The target is Peptidase M15.

Target sequence: MLNFTMNELIHSDTAAKNNINNMPDITSLDCMLNLIVECLQPLRTKLGKPMIITSGYRNKQVNKLVGGAVDKNGNPTSQHCKGQAADFYVKGMTIQQVIDFVKKSGVEYDQLINEYDKWIHISYNKGHNRKQCFKIG

Starting minibinder sequence: MSEKILEMEYELSKKDLASLIDVLEKLEDFGPDTKIRFSLPLKDGNKLLIEVTSINGKKITRIKLSNGEIIEPDTDDPEEVKKIVLKFKDEI

The two are predicted to dock like this:
């Protein structure tokens, strides 16, 4: 039994407000399942507290509207656009407390980022996890 | 009050077969309130249709052709689904 639904990773208020279909392609769907099963759920189980998803999958249009990363040709580079990333927070814990927990947990990740002390960005890239941890802002 | 059913539809091509197989191996991980339809066009003009629903917390998969021929009426075995789809590998 998983504590995450596909819908909470796909839902986007930005997409809804702008009538954008934020449905992932098959490759991103595969990546999202890997992120959930091999990263988010193991972490959730060890943590024992709900992880509140604030951003998951972003298609190209949504990424542009939220100012997400692009390359010089305008192509998305954000792992959110590949289904490989989620932003979340945990009620009752600071962002850094959650970061420290994840680092000690042994959970596999590609990136683990404290963003502005406001949320965690976590990513999973099966077979290619860099295990990077840092803070932005 | 109640969770809404997430309905997902994918129109795929031969290049998507590897990703489709990987996804089909993970069907039980989608959660209980997801309905999914995958469509693969075949060389003969038919489409292979893979339709996944949840019944009593289990994913049940039907596989049929767009002409109405039933290939698999209902299975809860992801390995059987994968096996059937791969039988059509050269027809895609």
């Amino acid at each position: 039994m998983l504590n995450f639904t596909m819908n909470e990773l796909i839902h986007s208020d930005t997409a809804a407000k702008n009538n954008i279909n934020n449905m992932p392609d098959i490759t991103s769907l595969d990546c999202m399942l890997n992120l959930i099963v091999e990263c988010l759920q193991p972490l959730r189980t060890k943590l024992g507290k709900p992880m509140i998803i604030t951003s998951g999958y972003r298609n190209k249009q949504v990424n542009k509207l939220v100012g997400g990363a692009v390359d010089k040709n305008g192509n998305p580079t954000s792992q959110h656009c590949k289904g490989q990333a989620a932003d979340f927070y945990v009620k009752g814990m600071t962002i850094q407390q959650v970061i420290d927990f994840v680092k000690k947990s042994g959970v596999e990740y590609d990136q683990l980022i404290n963003e502005y002390d406001k949320w965690i960005h976590i990513s999973y890239n099966k077979g290619h996890n860099r295990k990077q941890c840092f803070k932005i802002g | 009050m109640s969770e809404k059913i997430l309905e997902m539809e994918y129109e795929l091509s031969k290049k998507d077969l590897a990703s489709l197989i990987d996804v089909l191996e993970k069907l039980e991980d989608f959660g209980p309130d997801t309905k999914i339809r995958f469509s693969l066009p075949l060389k003969d003009g038919n489409k292979l249709l893979i339709e996944v629903t949840s019944i009593n917390g289990k994913k049940i998969t039907r596989i049929k052709l767009s002409n109405g021929e039933i290939i698999e009426p209902d299975t809860d075995d992801p390995e059987e689904v994968k096996k059937i789809v791969l039988k059509f590998k050269d027809e895609i």

All structures and binding effects here are computed predictions, not measurements.

## Mutant 1: D22Y/K26Q

With the starting design as the template, what does D22Y/K26Q do in the binder's first helix?

Prediction: It scores far below the template. Binder Tyr22 removes a negative charge near target Asp30, packs against the target helix and hydrogen-bonds to its Asn34. Binder Gln26, however, loses the lysine's salt bridge to target Asp30 and its hydrogen bond to Asn34. Either those losses or the tyrosine's bulk could be responsible.

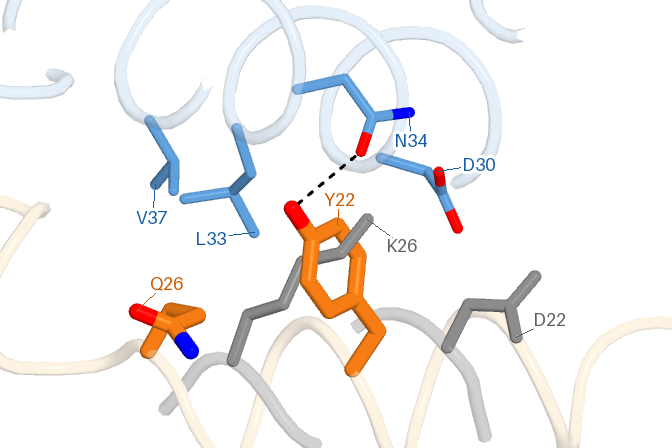
D22Y/K26Q with target Asp30, Leu33, Asn34 and Val37, showing old side chains in gray, new ones in orange and target residues in blue. Only one of the repeated predictions is pictured each time, with dashes for its possible hydrogen bonds; a bond that most other predictions lack is treated as absent in the text.

## Mutant 2: L6V/F30A

What if L6V/F30A shrinks side chains in the binder's first strand and the loop after its first helix?

Prediction: It scores about level, and the template stays. Binder Val6 keeps target Asn7 but loses Met6, while Ala30 gives up the ring's contacts with target Leu29 and Leu33. Binder Leu27 and Thr34 now meet target Met6, which may compensate.

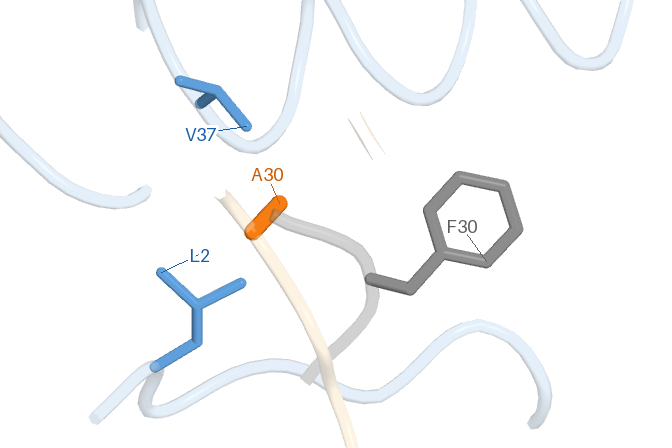
F30A near target Leu2 and Val37, with the old binder overlaid on the new pose.

## Mutant 3: L12W

How does L12W fare in the loop after the binder's first strand?

Prediction: This substitution is expected to hurt badly. Tryptophan rests against target Ile26 just as leucine does, and binder Tyr10 adds packing with target Pro24. The contacts do not explain the drop, though the large ring may fit the loop poorly.

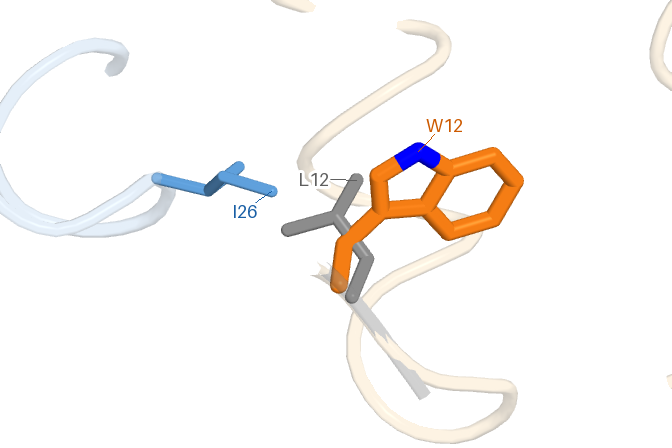
L12W beside target Ile26.

## Mutant 4: Y10A/K26P

What comes of Y10A/K26P, in the binder's first strand and first helix?

Prediction: The mutant scores far below the template. It cannot be placed reliably on the target, so its contacts are unknown. Alanine removes the binder tyrosine that hydrogen-bonds to the backbone of target Pro24. Proline replaces the lysine paired with target Asp30 and, lacking a backbone NH, may also disrupt the binder's helix.

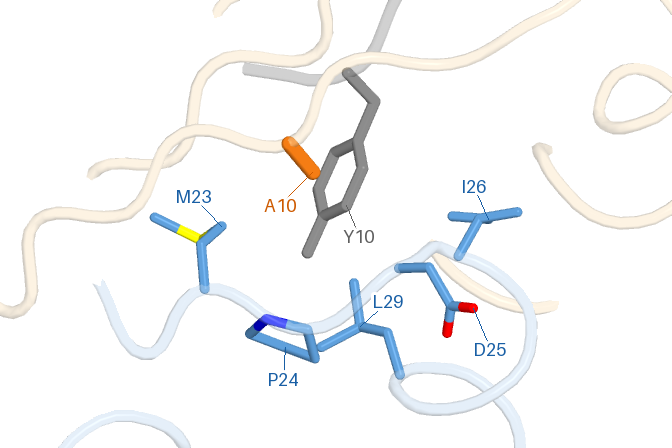
Y10A with target Met23, Pro24, Asp25, Ile26 and Leu29.

## Mutant 5: L6M/L12Q

What happens when L6M/L12Q replaces a strand leucine and a loop leucine?

Prediction: The pair is expected to hurt considerably. Binder Met6 keeps target Met6 and trades Asn7 for Ile10 and Met23, while binder Gln12 still touches target Ile26. A polar amide may be a poor partner for that hydrophobic side chain, but neither substitution is isolated here.

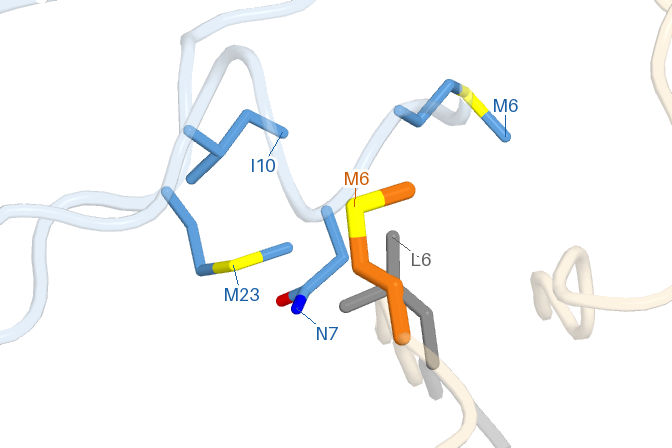
L6M among target Met6, Asn7, Ile10 and Met23.

## Mutant 6: L6F

Does an aromatic ring in the first strand, L6F, make a difference?

Prediction: Little change is expected, and the substitution is not kept. Binder Phe6 retains target Met6 and Asn7 and also reaches Ile10. There seems to be room for a ring, although the added contact brings no clear benefit.

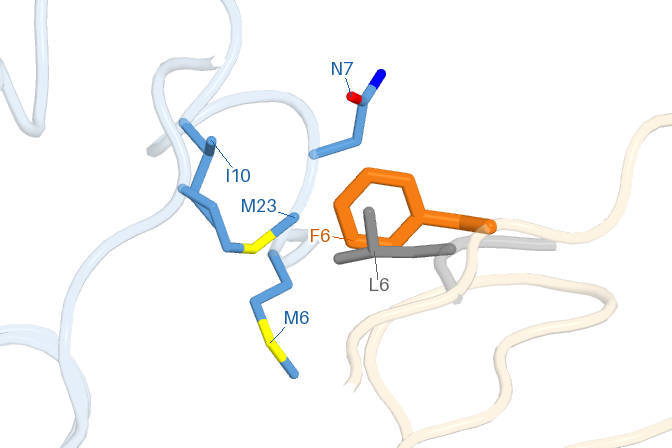
L6F among target Met6, Asn7, Ile10 and Met23.

## Mutant 7: L6V/Y10F/D16N

How do the conservative substitutions L6V/Y10F/D16N add up across the first strand and helix?

Prediction: Together they score far below the template. Without a hydroxyl, binder Phe10 cannot hydrogen-bond to the backbone of target Pro24. Binder Val6 loses target Met6, binder Asn16 only grazes target Ile26, and the binder shifts on the target. Several small losses may be compounding.

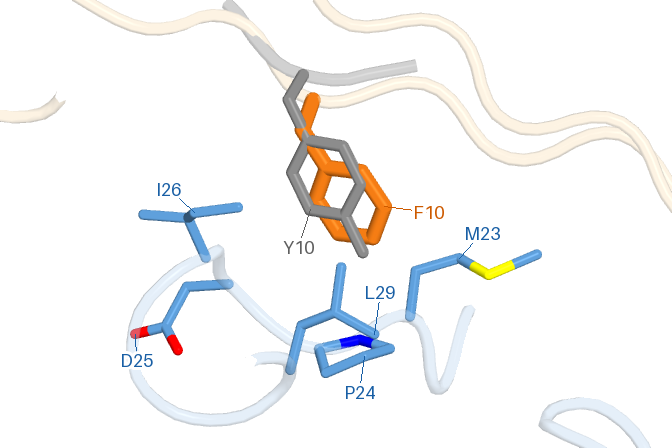
Y10F with target Met23, Pro24, Asp25, Ile26 and Leu29.

## Mutant 8: Y10I/D22N/P32G

What about Y10I/D22N/P32G, which alters a strand, a helix and a loop?

Prediction: It scores above the template and takes its place. Binder Ile10 exchanges the tyrosine's contacts with target Pro24, Asp25 and Leu29 for hydrophobic packing against Ile26. Binder Asn22 removes a negative charge beside target Asp30, plausibly easing repulsion. Binder position 32 has no consistent target contact either way, but glycine could loosen the loop, and nearby Asp29 and Phe30 now reach target Leu2. The credit belongs to the set as a whole.

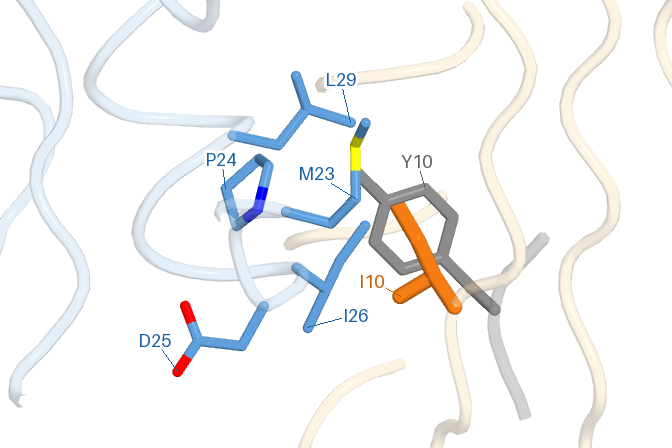
Y10I with target Met23, Pro24, Asp25, Ile26 and Leu29.

## Mutant 9: L6F/L12V/V23G

How does the new template respond to L6F/L12V/V23G?

Prediction: These substitutions are expected to hurt. Binder Phe6 and Val12 keep the partners of the leucines they replace. The larger change is in the first helix, where binder Val23 lies against target Ile26, Leu29, Asp30 and Leu33, and glycine merely brushes the last two. Glycine also tends to destabilize helices, making V23G the likeliest cause.

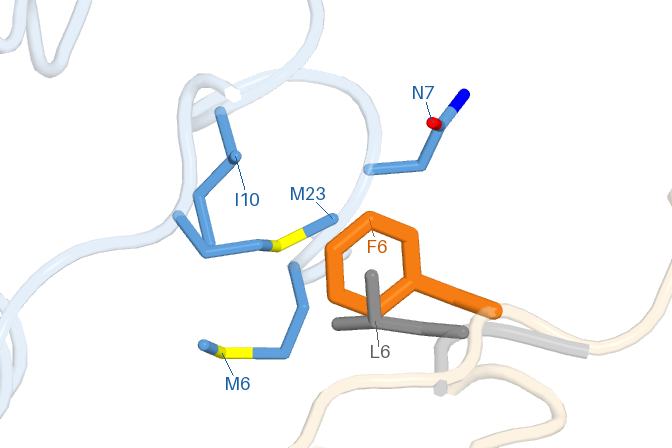
L6F beside target Met6, Asn7, Ile10 and Met23.

## Mutant 10: S2N/K26L

What does S2N/K26L do, near the binder's N-terminus and in its first helix?

Prediction: The mutant roughly ties with the template and is set aside. Binder position 2 makes no lasting target contact before or after. Binder Leu26 keeps target Leu33 and loses the hydrogen bond to Asn34, but it also removes a positive charge near target Lys126. Those effects may cancel.

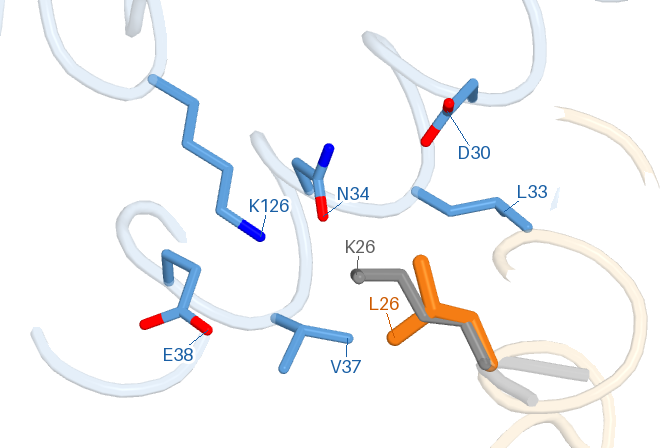
K26L with target Asp30, Leu33, Asn34, Val37, Glu38 and Lys126.

## Mutant 11: L6V/A18P/K26I

Where does L6V/A18P/K26I land, with one substitution in the first strand and two in the first helix?

Prediction: It scores far below the template. Binder Val6 loses target Ile10 and Met23, while binder Ile26 packs against target Leu33 and Val37 without the lysine's hydrogen bond. Binder position 18 has no stable target contact, but proline there may distort the helix that carries much of the interface.

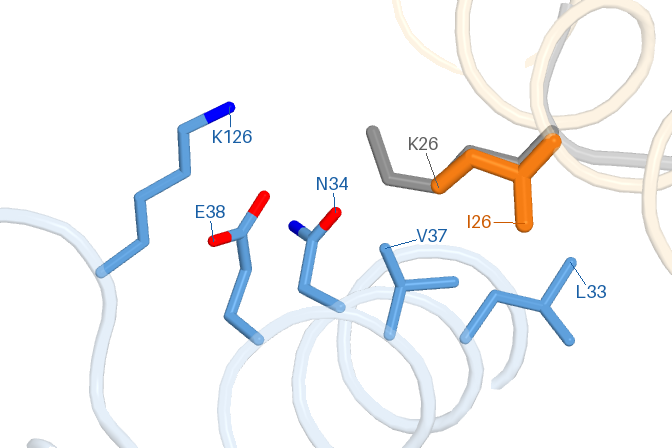
K26I with target Leu33, Asn34, Val37, Glu38 and Lys126.

## Mutant 12: L6V

What does L6V do by itself?

Prediction: Alone, it is expected to hurt. In this template, binder Leu6 spans target Met6, Asn7, Ile10 and Met23, whereas valine reaches only Asn7. Binder Met8 picks up target Met6 as binder Leu27 loses it. Valine seems too short for this largely hydrophobic patch, though mutant 2 suggests the cost depends on its surroundings.

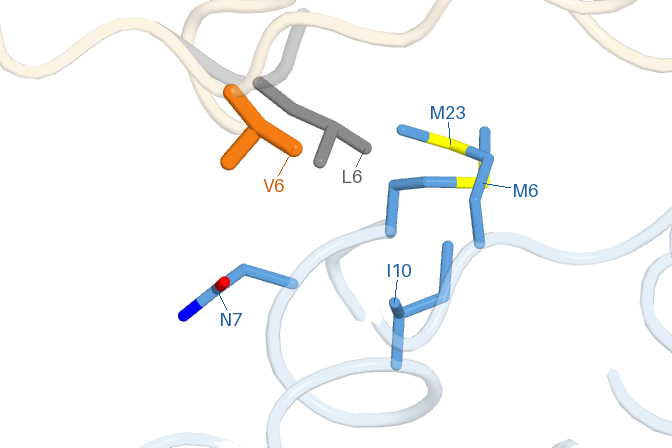
L6V among target Met6, Asn7, Ile10 and Met23.

## Mutant 13: G31V/T34M

What if G31V/T34M adds bulk to the binder's second strand and the loop before it?

Prediction: The result scores below the template. Binder Val31 only skims target Met1, and binder Met34 loses the threonine's packing against target Met6. Binder Phe30 also lets go of target Val37. The larger side chains may unsettle this region without finding useful partners.

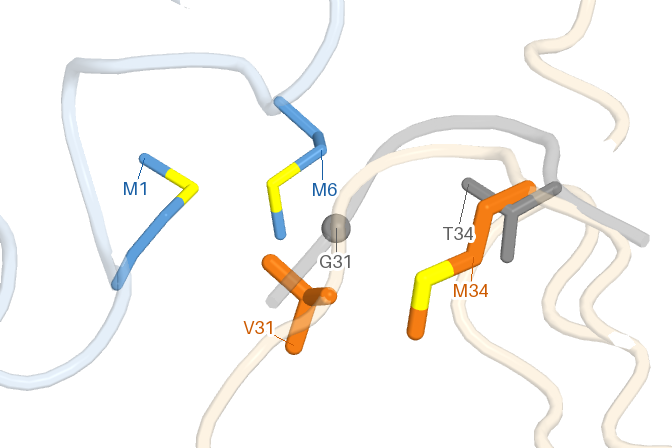
G31V/T34M with target Met1 and Met6.

## Mutant 14: K26Y

How does the first helix take an aromatic residue, K26Y?

Prediction: Tyrosine is expected to hurt a great deal. It keeps target Leu33 but loses Asn34, and binder Ile10, Leu27 and Phe30 lose target Ile26, Met6 and Val37, respectively. Leucine gives up the same Asn34 hydrogen bond in mutant 10 at little apparent cost, so the bulky ring is the more plausible problem.

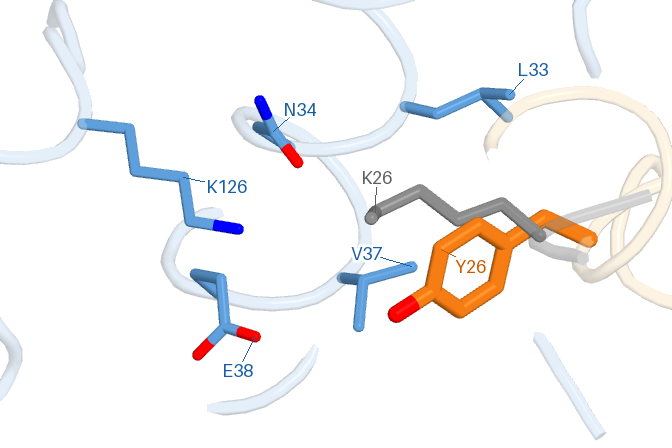
K26Y with target Leu33, Asn34, Val37, Glu38 and Lys126.

## Mutant 15: F30M

What follows when F30M swaps a ring for a flexible chain in the loop after the first helix?

Prediction: It is expected to help, and this mutant becomes the template. Binder Met30 holds on to target Met6, Leu33 and Ile36, adds Thr5, and releases Leu2 and Val37. Next door, binder Asp29 gains a backbone-to-backbone hydrogen bond with target Leu2. Methionine may preserve hydrophobic packing while letting the two backbones settle together.

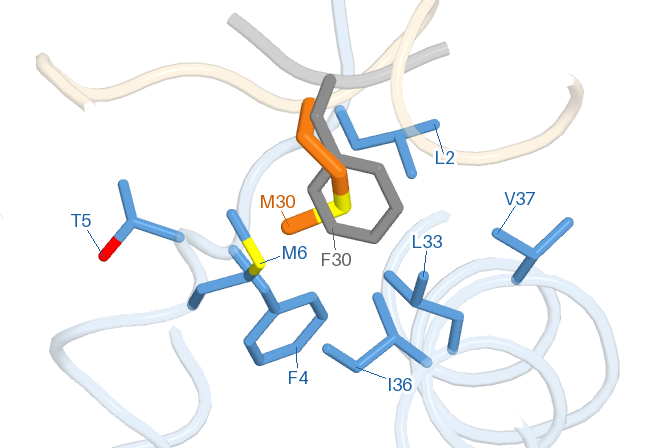
F30M with target Leu2, Phe4, Thr5, Met6, Leu33, Ile36 and Val37.

## Mutant 16: L27Y

What is the effect of L27Y, late in the binder's first helix?

Prediction: This mutant scores far below the template. Binder Leu27 sits against target Met6 and Leu33, but tyrosine finds no stable contact. Binder Ser19 also loses its hydrogen bond to target Asp30, although binder Lys26 gains a salt bridge there. The longer, polar-tipped ring probably cannot fit where leucine does.

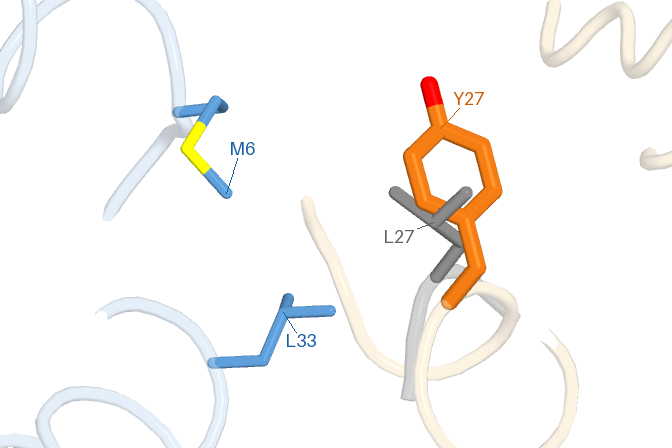
L27Y beside target Met6 and Leu33.

## Mutant 17: K26M/M30V/T34L

How does K26M/M30V/T34L fare across the first helix, the loop and the second strand?

Prediction: The combination is expected to hurt. Binder Met26 loses the lysine's hydrogen bond to target Asn34 and its salt bridge with Glu38. Binder Val30 no longer reaches target Leu33 or Ile36, and binder Leu34 hardly meets target Met6. A new backbone hydrogen bond between binder Gly31 and target Phe4 apparently cannot make up the difference.

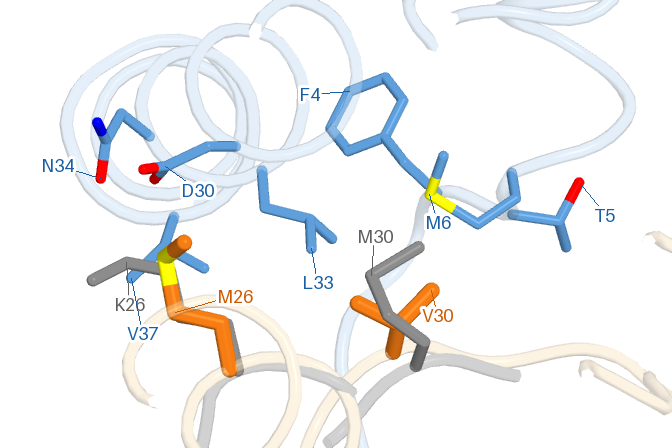
K26M/M30V with target Phe4, Thr5, Met6, Asp30, Leu33, Asn34 and Val37.

## Mutant 18: K26I/G31P

What does K26I/G31P do to the first helix and the loop that follows?

Prediction: It scores above the template and is carried forward. Binder Ile26 gives up the lysine's polar contacts, keeps target Leu33 and Val37, and removes the charge near target Lys126. Where binder Gly31 makes only glancing contact, Pro31 packs against target Leu2, Phe4 and Thr5, and may also stiffen the loop. K26I also appears in the much poorer mutant 11, so it cannot be credited on its own.

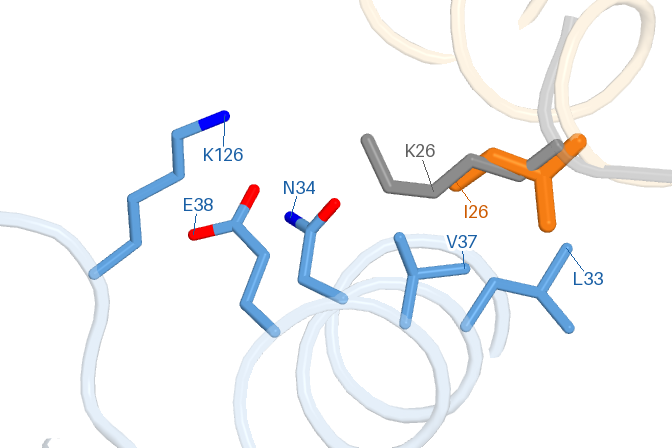
K26I beside target Leu33, Asn34, Val37, Glu38 and Lys126.

## The final design

Mutant 18 is the best design overall. It carries Y10I/D22N/K26I/F30M/G31P/P32G, scores far above the starting design and has a confidently predicted interface.

Final sequence: MSEKILEMEIELSKKDLASLINVLEILEDMPGDTKIRFSLPLKDGNKLLIEVTSINGKKITRIKLSNGEIIEPDTDDPEEVKKIVLKFKDEI

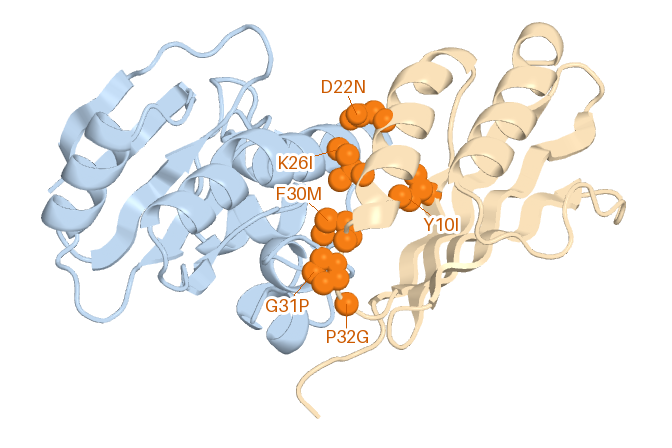
The final complex, with the target in pale blue, the binder in pale orange and side chains that differ from the start as orange spheres.

## What this target wants

The predictions favor medium-sized, nonaromatic hydrophobic side chains over most of the interface. Binder Val23, Ile26 and Met30 cover the target helix around Leu33. Binder Leu6, Leu27, Met30 and Thr34 gather around target Met6, while binder Ile10 and Leu12 meet target Ile26. Along the target's N-terminal stretch, the favored binder loop is Met30, Pro31 and Gly32, of which only the methionine has a benefit predicted in isolation.

Near target Asp30 and Asn34, the best design uses neutral hydrogen-bonding groups: binder Ser19 bonds to the former, and Asn22 to both. A negative charge at binder position 22 looks less suitable.

The clearest things to avoid are tryptophan at binder position 12 and tyrosine at 26 or 27, although phenylalanine is tolerated at 6. Shortening binder Leu6 to valine can also cost predicted binding. Proline or glycine within the first helix appears only in poorer mutants, always alongside other substitutions, whereas both residues feature in the favored loop just beyond it.